The target is a DUF2726 domain-containing protein from Enterobacterales: MAVNHIKRDNPVSSPANRGNSVHDLFIDEDDEPGMVNDPYSGYVARKYLINRQQTELYDRLENLLSGDFRISPRIRMTDVIRPEKEIMEYESERSRIMNSRFQNARFDFVVTDLENGEIRGVVMSENSLTFLNDSAFVIEILNRLNIPLYRYDESYTYSDDQLSNLLYETFDGASHDDK

The starting design is a 66-residue minibinder: MTFYLKFLYTKYNYRQRLLPALRAQLAAAEASGEPDGPAEAESLRGMIARVEAAIREVERNIREAQ

The site is rich in acidic residues. The binder's first helix lies across target residues L64, D68, F69, D160, D161, Y168 and D172, while its second helix reaches E115 and N116. Every residue named here with a number of 63 or higher is the target's; lower numbers are the binder's.

All structures and outcomes here are computed, and none comes from an experiment. Each round compares a variant with the incumbent, the best design so far.

## Round 1: position 15

Does R to A at position 15 leave predicted binding better or worse than the incumbent's?

Worse. R15, on the first helix, lies against the target's D68 and forms a salt bridge with it. Alanine has neither the reach nor the charge for that, which probably explains the loss, though the variant cannot be placed reliably.

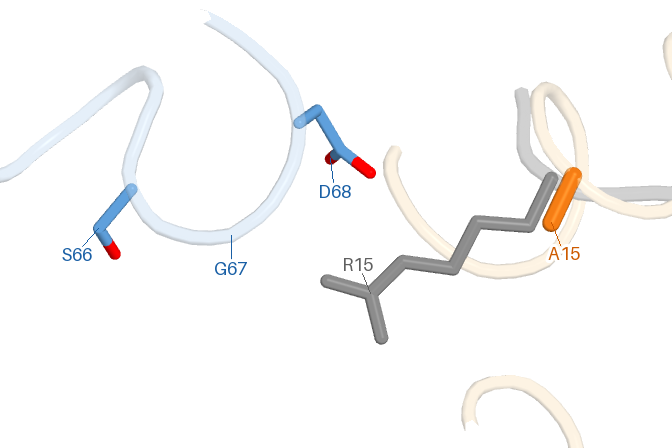
R (gray) to A (orange) at position 15, overlaid on the earlier pose, with target residues S66, G67 and D68 in blue. These views use one predicted model apiece and draw its polar contacts as dashes; the description keeps to bonds found in a majority of the models.

## Round 2: positions 6, 10, 14 and 46

True or false: K to A at position 6, T to R at 10, Y to F at 14 and G to E at 46 together change predicted binding very little?

False; it deteriorates. In the incumbent, K6 pairs with D161, T10 and Y14 both touch Y168, and G46 has no lasting contact. The variant's pose is uncertain, and no single mutation can be blamed.

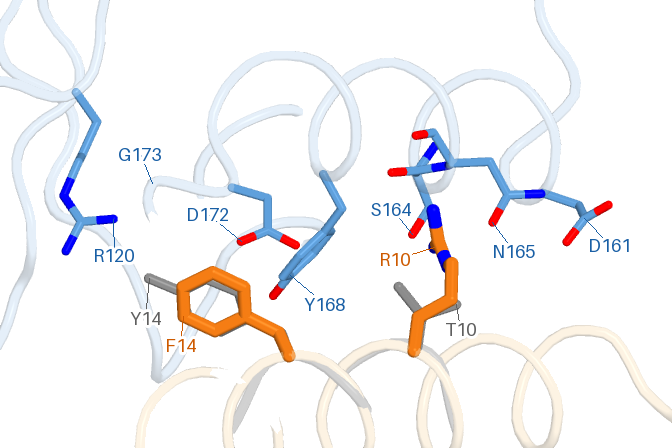
Y to F at position 14 and T to R at 10, overlaid on the earlier pose near target N165, Y168 and D172.

## Round 3: position 14

Is the variant with Y to K at position 14 predicted to bind more tightly or more loosely?

More loosely. Y14 nestles against D68, F69, Y168 and D172. No dependable pose emerges for lysine, but its charge apparently cannot replace a broad ring, even beside two aspartates.

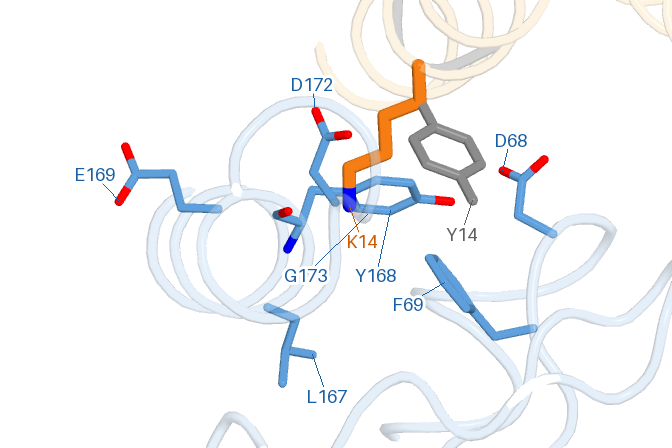
Y to K at position 14, overlaid on the earlier pose near target D68, F69, Y168 and D172.

## Round 4: position 47

Does M to R at position 47 make modelled binding better or worse?

Better, and this variant becomes the incumbent. M47, on the second helix, rests against N116, whereas arginine forms salt bridges with D113 and E115. These seem to outweigh the loss of the bridge between the binder's K11 and D68.

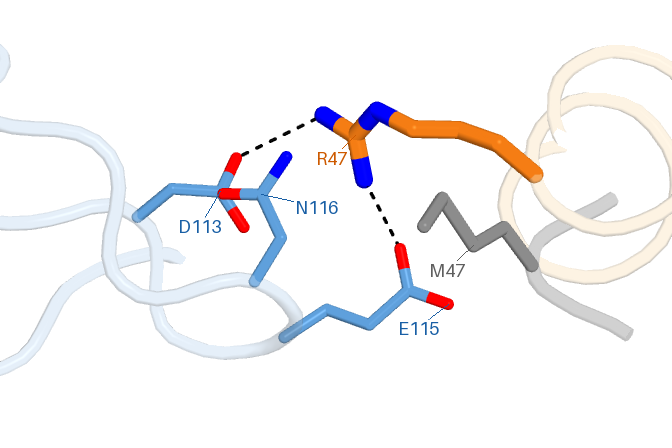
M to R at position 47, with target D113, E115 and N116.

## Round 5: position 11

True or false: K to R at position 11 makes little difference to computed binding?

False; it weakens. K11 hydrogen-bonds to Y168 and to the backbone of L64 and S66. Arginine keeps the backbone bonds but trades Y168 for another bond to S66. The charge is unchanged, so the shape of lysine's compact tip may be what matters.

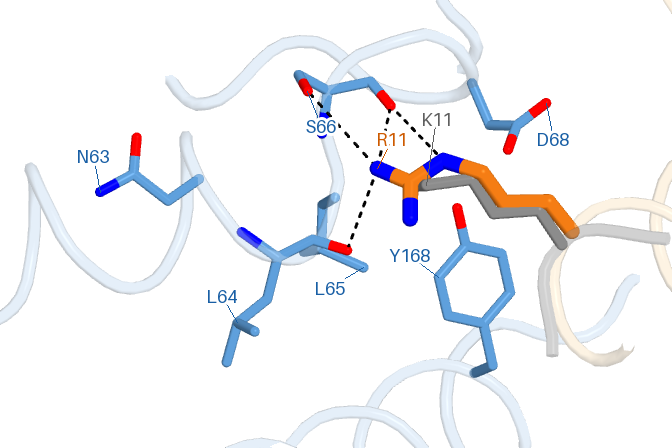
K to R at position 11, with target L64, S66 and Y168.

## Round 6: position 47

Should we expect a tighter or a looser binder from R to E at position 47?

Looser, by prediction. Glutamate touches E115 and hydrogen-bonds to N116, but it gives up both of arginine's salt bridges and puts a negative charge near D113, where repulsion is likely.

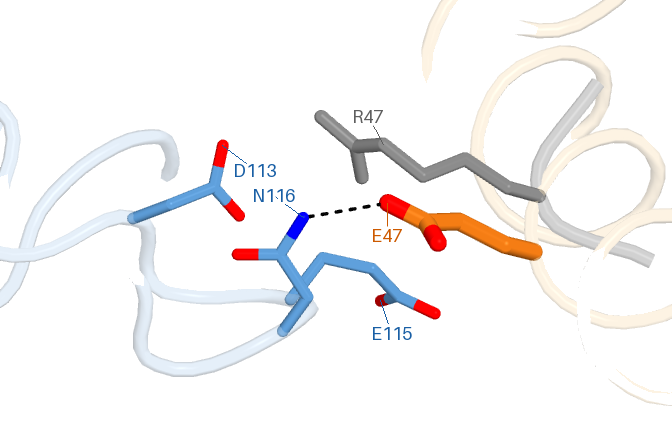
R to E at position 47, with target D113, E115 and N116.

## Round 7: positions 3 and 11

Do F to T at position 3 and K to R at 11 leave predicted binding better or worse?

Worse. T3 loses the phenylalanine's contacts with D160 and D161, and R11 bonds to the backbone of N63 and L64, leaving S66 and Y168. Elsewhere, F7 picks up D160 and S164, and R47 nears the like-charged R120. R11 already loses alone, so T3's share is unclear.

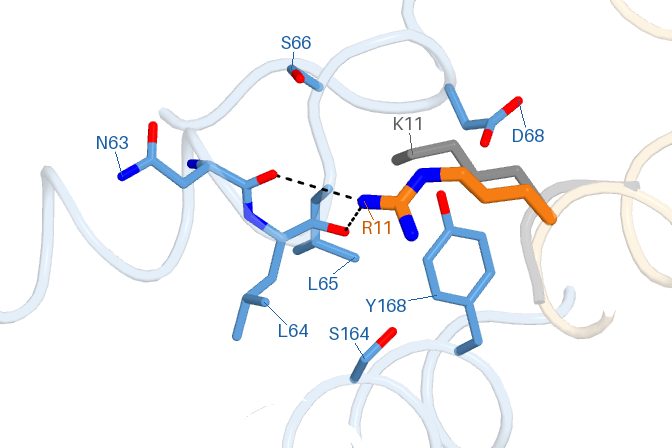
K to R at position 11, with target N63, L64, S66 and Y168.

## Round 8: positions 11 and 18

True or false: K to Y at position 11 with L to Y at 18 hardly alters modelled binding?

False; it falls sharply, and the variant has no trustworthy pose. L18 has no regular partner to lose, so suspicion falls on replacing the hydrogen-bonded K11 with a bulky ring, although the pair is not separated.

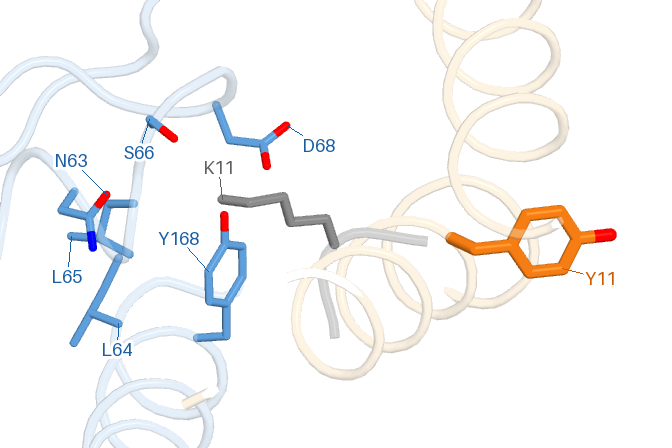
K to Y at position 11, overlaid on the earlier pose near target L64, S66 and Y168.

## Round 9: position 10

Is computed binding tighter or looser with T to S at position 10?

Looser. In the incumbent, T10 hydrogen-bonds to N165 and sits against Y168. Serine keeps the hydroxyl but lacks the methyl group, which may be needed for packing. The variant's placement is too uncertain to confirm this.

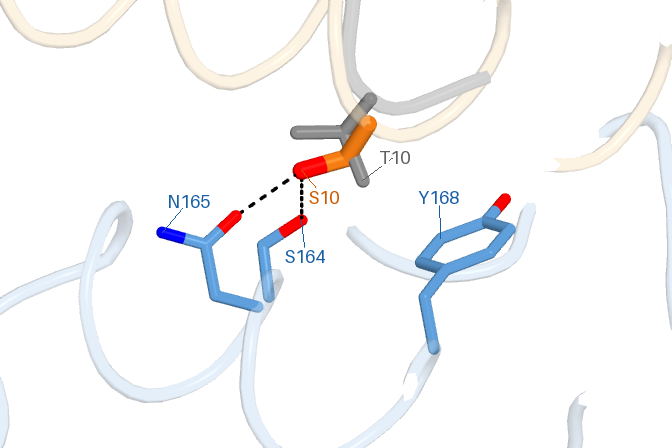
T to S at position 10, with target S164, N165 and Y168.

## Round 10: positions 18 and 21

Do L to K at position 18 and A to R at 21 make predicted binding better or worse?

Better, and both are carried forward. Two previously unengaged positions on the first helix now reach acidic residues. K18 forms salt bridges with D113 and E115, despite lying near R120. R21 pairs with D172, hydrogen-bonds to its backbone and touches A174. Either mutation, or both, could supply the gain.

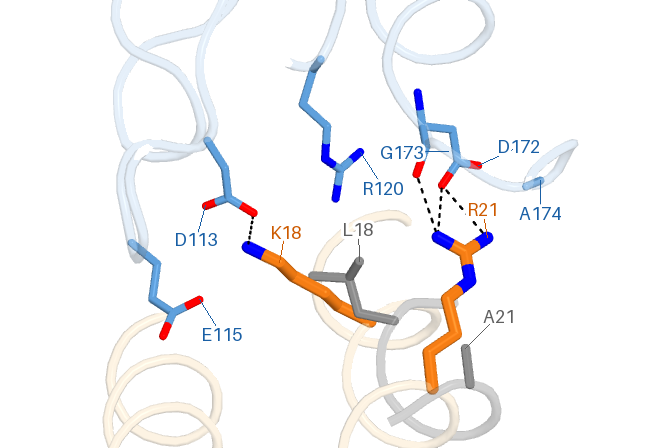
A to R at position 21 and L to K at 18, with target D113, E115, R120 and D172.

## Round 11: positions 11 and 17

True or false: K to S at position 11 and R to N at 17 leave computed binding about the same?

False; it is far worse. S11 hydrogen-bonds to D68 but loses lysine's links to L64, S66 and Y168, while N17 reduces a salt bridge with D172 to a hydrogen bond. Packing also shifts around F3, K6 and F7, and T10 lets go of N165. Both new side chains may be too short, and neither is charged.

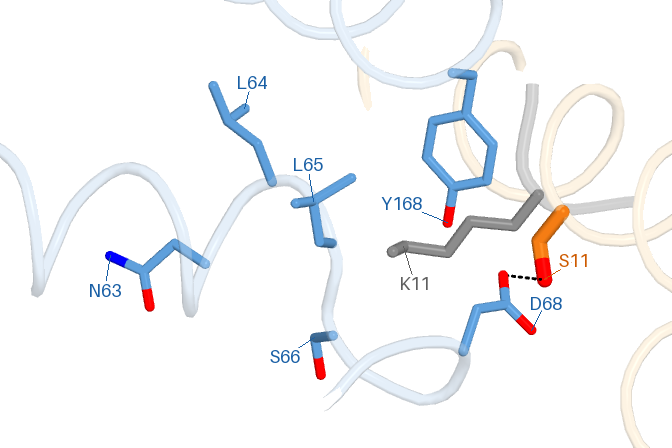
K to S at position 11, with target L64, S66, D68 and Y168.

## Round 12: position 47

Does R to M at position 47 give a tighter or a looser predicted binder?

Tighter, so methionine returns in the new incumbent. By now R47 bridges only to E115; methionine gives up that bridge but still lies against E115 and N116, while R21 moves near the like-charged R120. These contacts do not explain the gain. Perhaps the charge that helps in round 4 is redundant once K18 serves the same acidic patch.

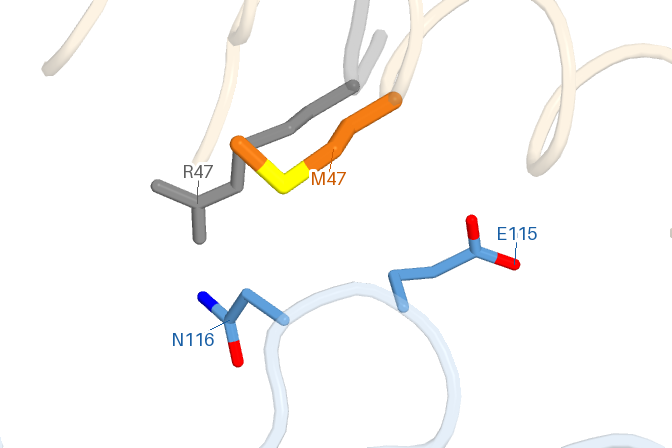
R to M at position 47, with target E115 and N116.

## Round 13: position 7

Is modelled binding better or worse after F to I at position 7?

Better, and I7 is kept. Phenylalanine contacts L64 and S164, whereas isoleucine settles against D160 and D161. K6 gains a salt bridge with D161, K11 packs against Y168, and R21 is no longer close to R120. The smaller side chain may let the helix seat more comfortably.

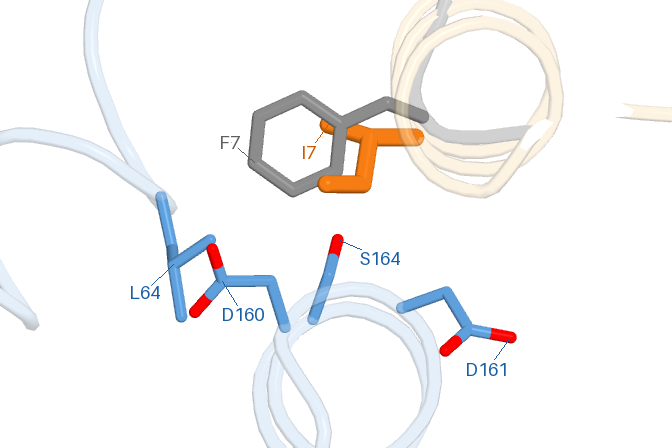
F to I at position 7, with target L64, D160, D161 and S164.

## Round 14: positions 10 and 11

True or false: T to Q at position 10 with K to Y at 11 has little effect on predicted binding?

False; it deteriorates greatly. In the incumbent, T10 and K11 both contact Y168. T10 also hydrogen-bonds to N165, and K11 to the backbone of L64 and S66. No reliable pose shows what survives. Tyrosine at 11 again accompanies a large loss, but Q10 may contribute.

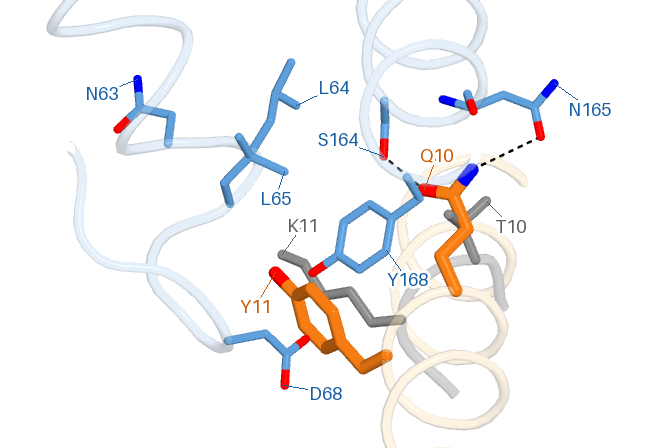
K to Y at position 11 and T to Q at 10, overlaid on the earlier pose near target L64, N165 and Y168.

## Round 15: position 14

With Y to F at position 14, is computed binding tighter or looser?

Looser. The ring still meets D68, F69, Y168 and D172, but the hydrogen bond that Y14 now makes to R120 disappears. Packing also rearranges around F3, K6 and I7. Since only the hydroxyl is removed, it appears to matter in its own right.

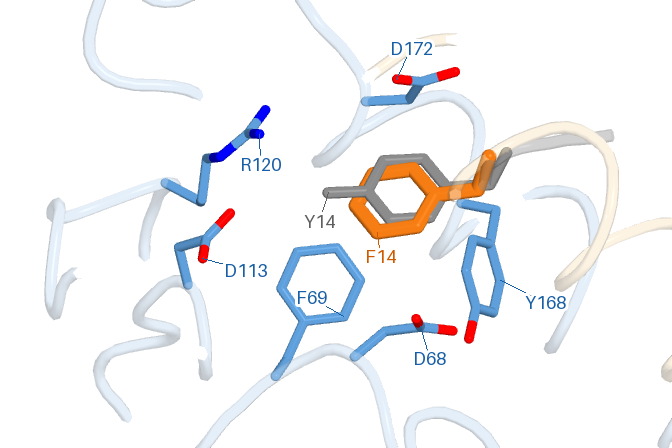
Y to F at position 14, with target D68, F69, R120 and Y168.

## Round 16: positions 3, 40, 50 and 52

Do F to T at position 3, E to R at 40, R to N at 50 and E to K at 52 leave predicted binding better or worse?

Better, and all four are kept. T3 touches D160 and D161, whereas F3 touches S159 and D161. N50 stays against E115, exchanging a salt bridge for a hydrogen bond. Positions 40 and 52 make no lasting contact before or after, though their added positive charge may suit this acidic target. The contacts single out no cause.

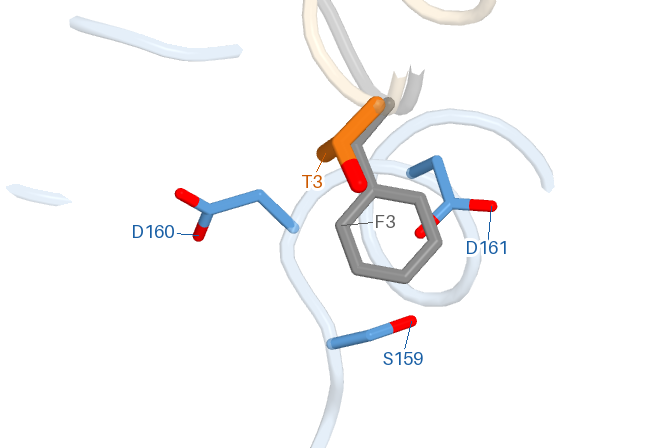
F to T at position 3, with target S159, D160 and D161.

## Round 17: positions 11, 15, 21 and 47

True or false: K to F at position 11, R to N at 15, R to K at 21 and M to N at 47 scarcely change modelled binding?

False; it is much weaker, and the pose is unresolved. The mutations remove K11's hydrogen-bonding tip and R15's charge beside D68, and alter the side chains meeting D172 and D177 (position 21) and E115 and N116 (position 47). Earlier rounds make 11 and 15 plausible causes, without settling it.

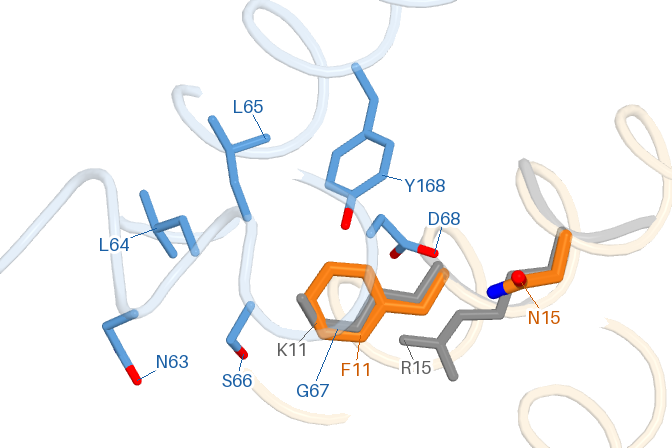
K to F at position 11 and R to N at 15, overlaid on the earlier pose near target L64, S66, D68 and Y168.

## What the target wants

The best design overall comes from round 16 and is predicted to bind far better than the start, with a confidently modelled interface. It differs from the start by T3, I7, K18, R21, R40, N50 and K52.

Its sequence is: MTTYLKILYTKYNYRQRKLPRLRAQLAAAEASGEPDGPARAESLRGMIANVKAAIREVERNIREAQ

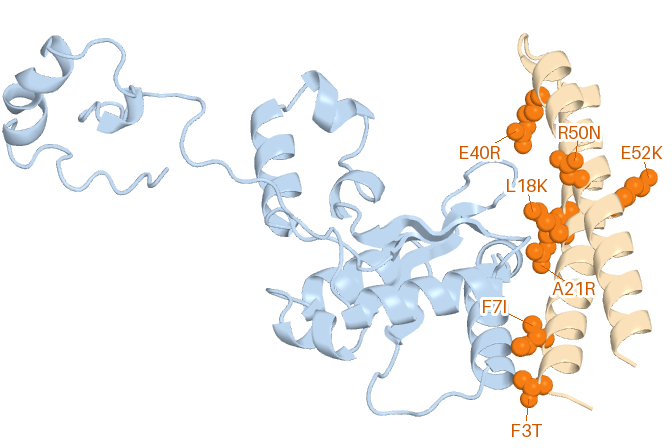
The final complex, with the target pale blue, the binder pale orange and side chains that differ from the start as orange spheres.

The predictions favor a closely fitted core on the binder's first helix, gathered around the target's Y168. It takes threonine at 10, lysine at 11 to reach the backbone of L64 and S66, and tyrosine at 14 for both ring and hydroxyl. Nearby, isoleucine is preferred to phenylalanine at 7.

Around that core, they favor positive side chains facing the target's acids: K6 at D161, R15 at D68, K18 at D113, and R17 and R21 at D172. Of these, only R15 is tested alone. Position 47 depends on context, with arginine preferred before K18 and R21 arrive and methionine afterward.

The predictions argue against glutamate at 47, removing the charge at 15, and replacing K11, a change that loses in every variant tried. Even conservative swaps in the core, T to S, K to R and Y to F, weaken predicted binding.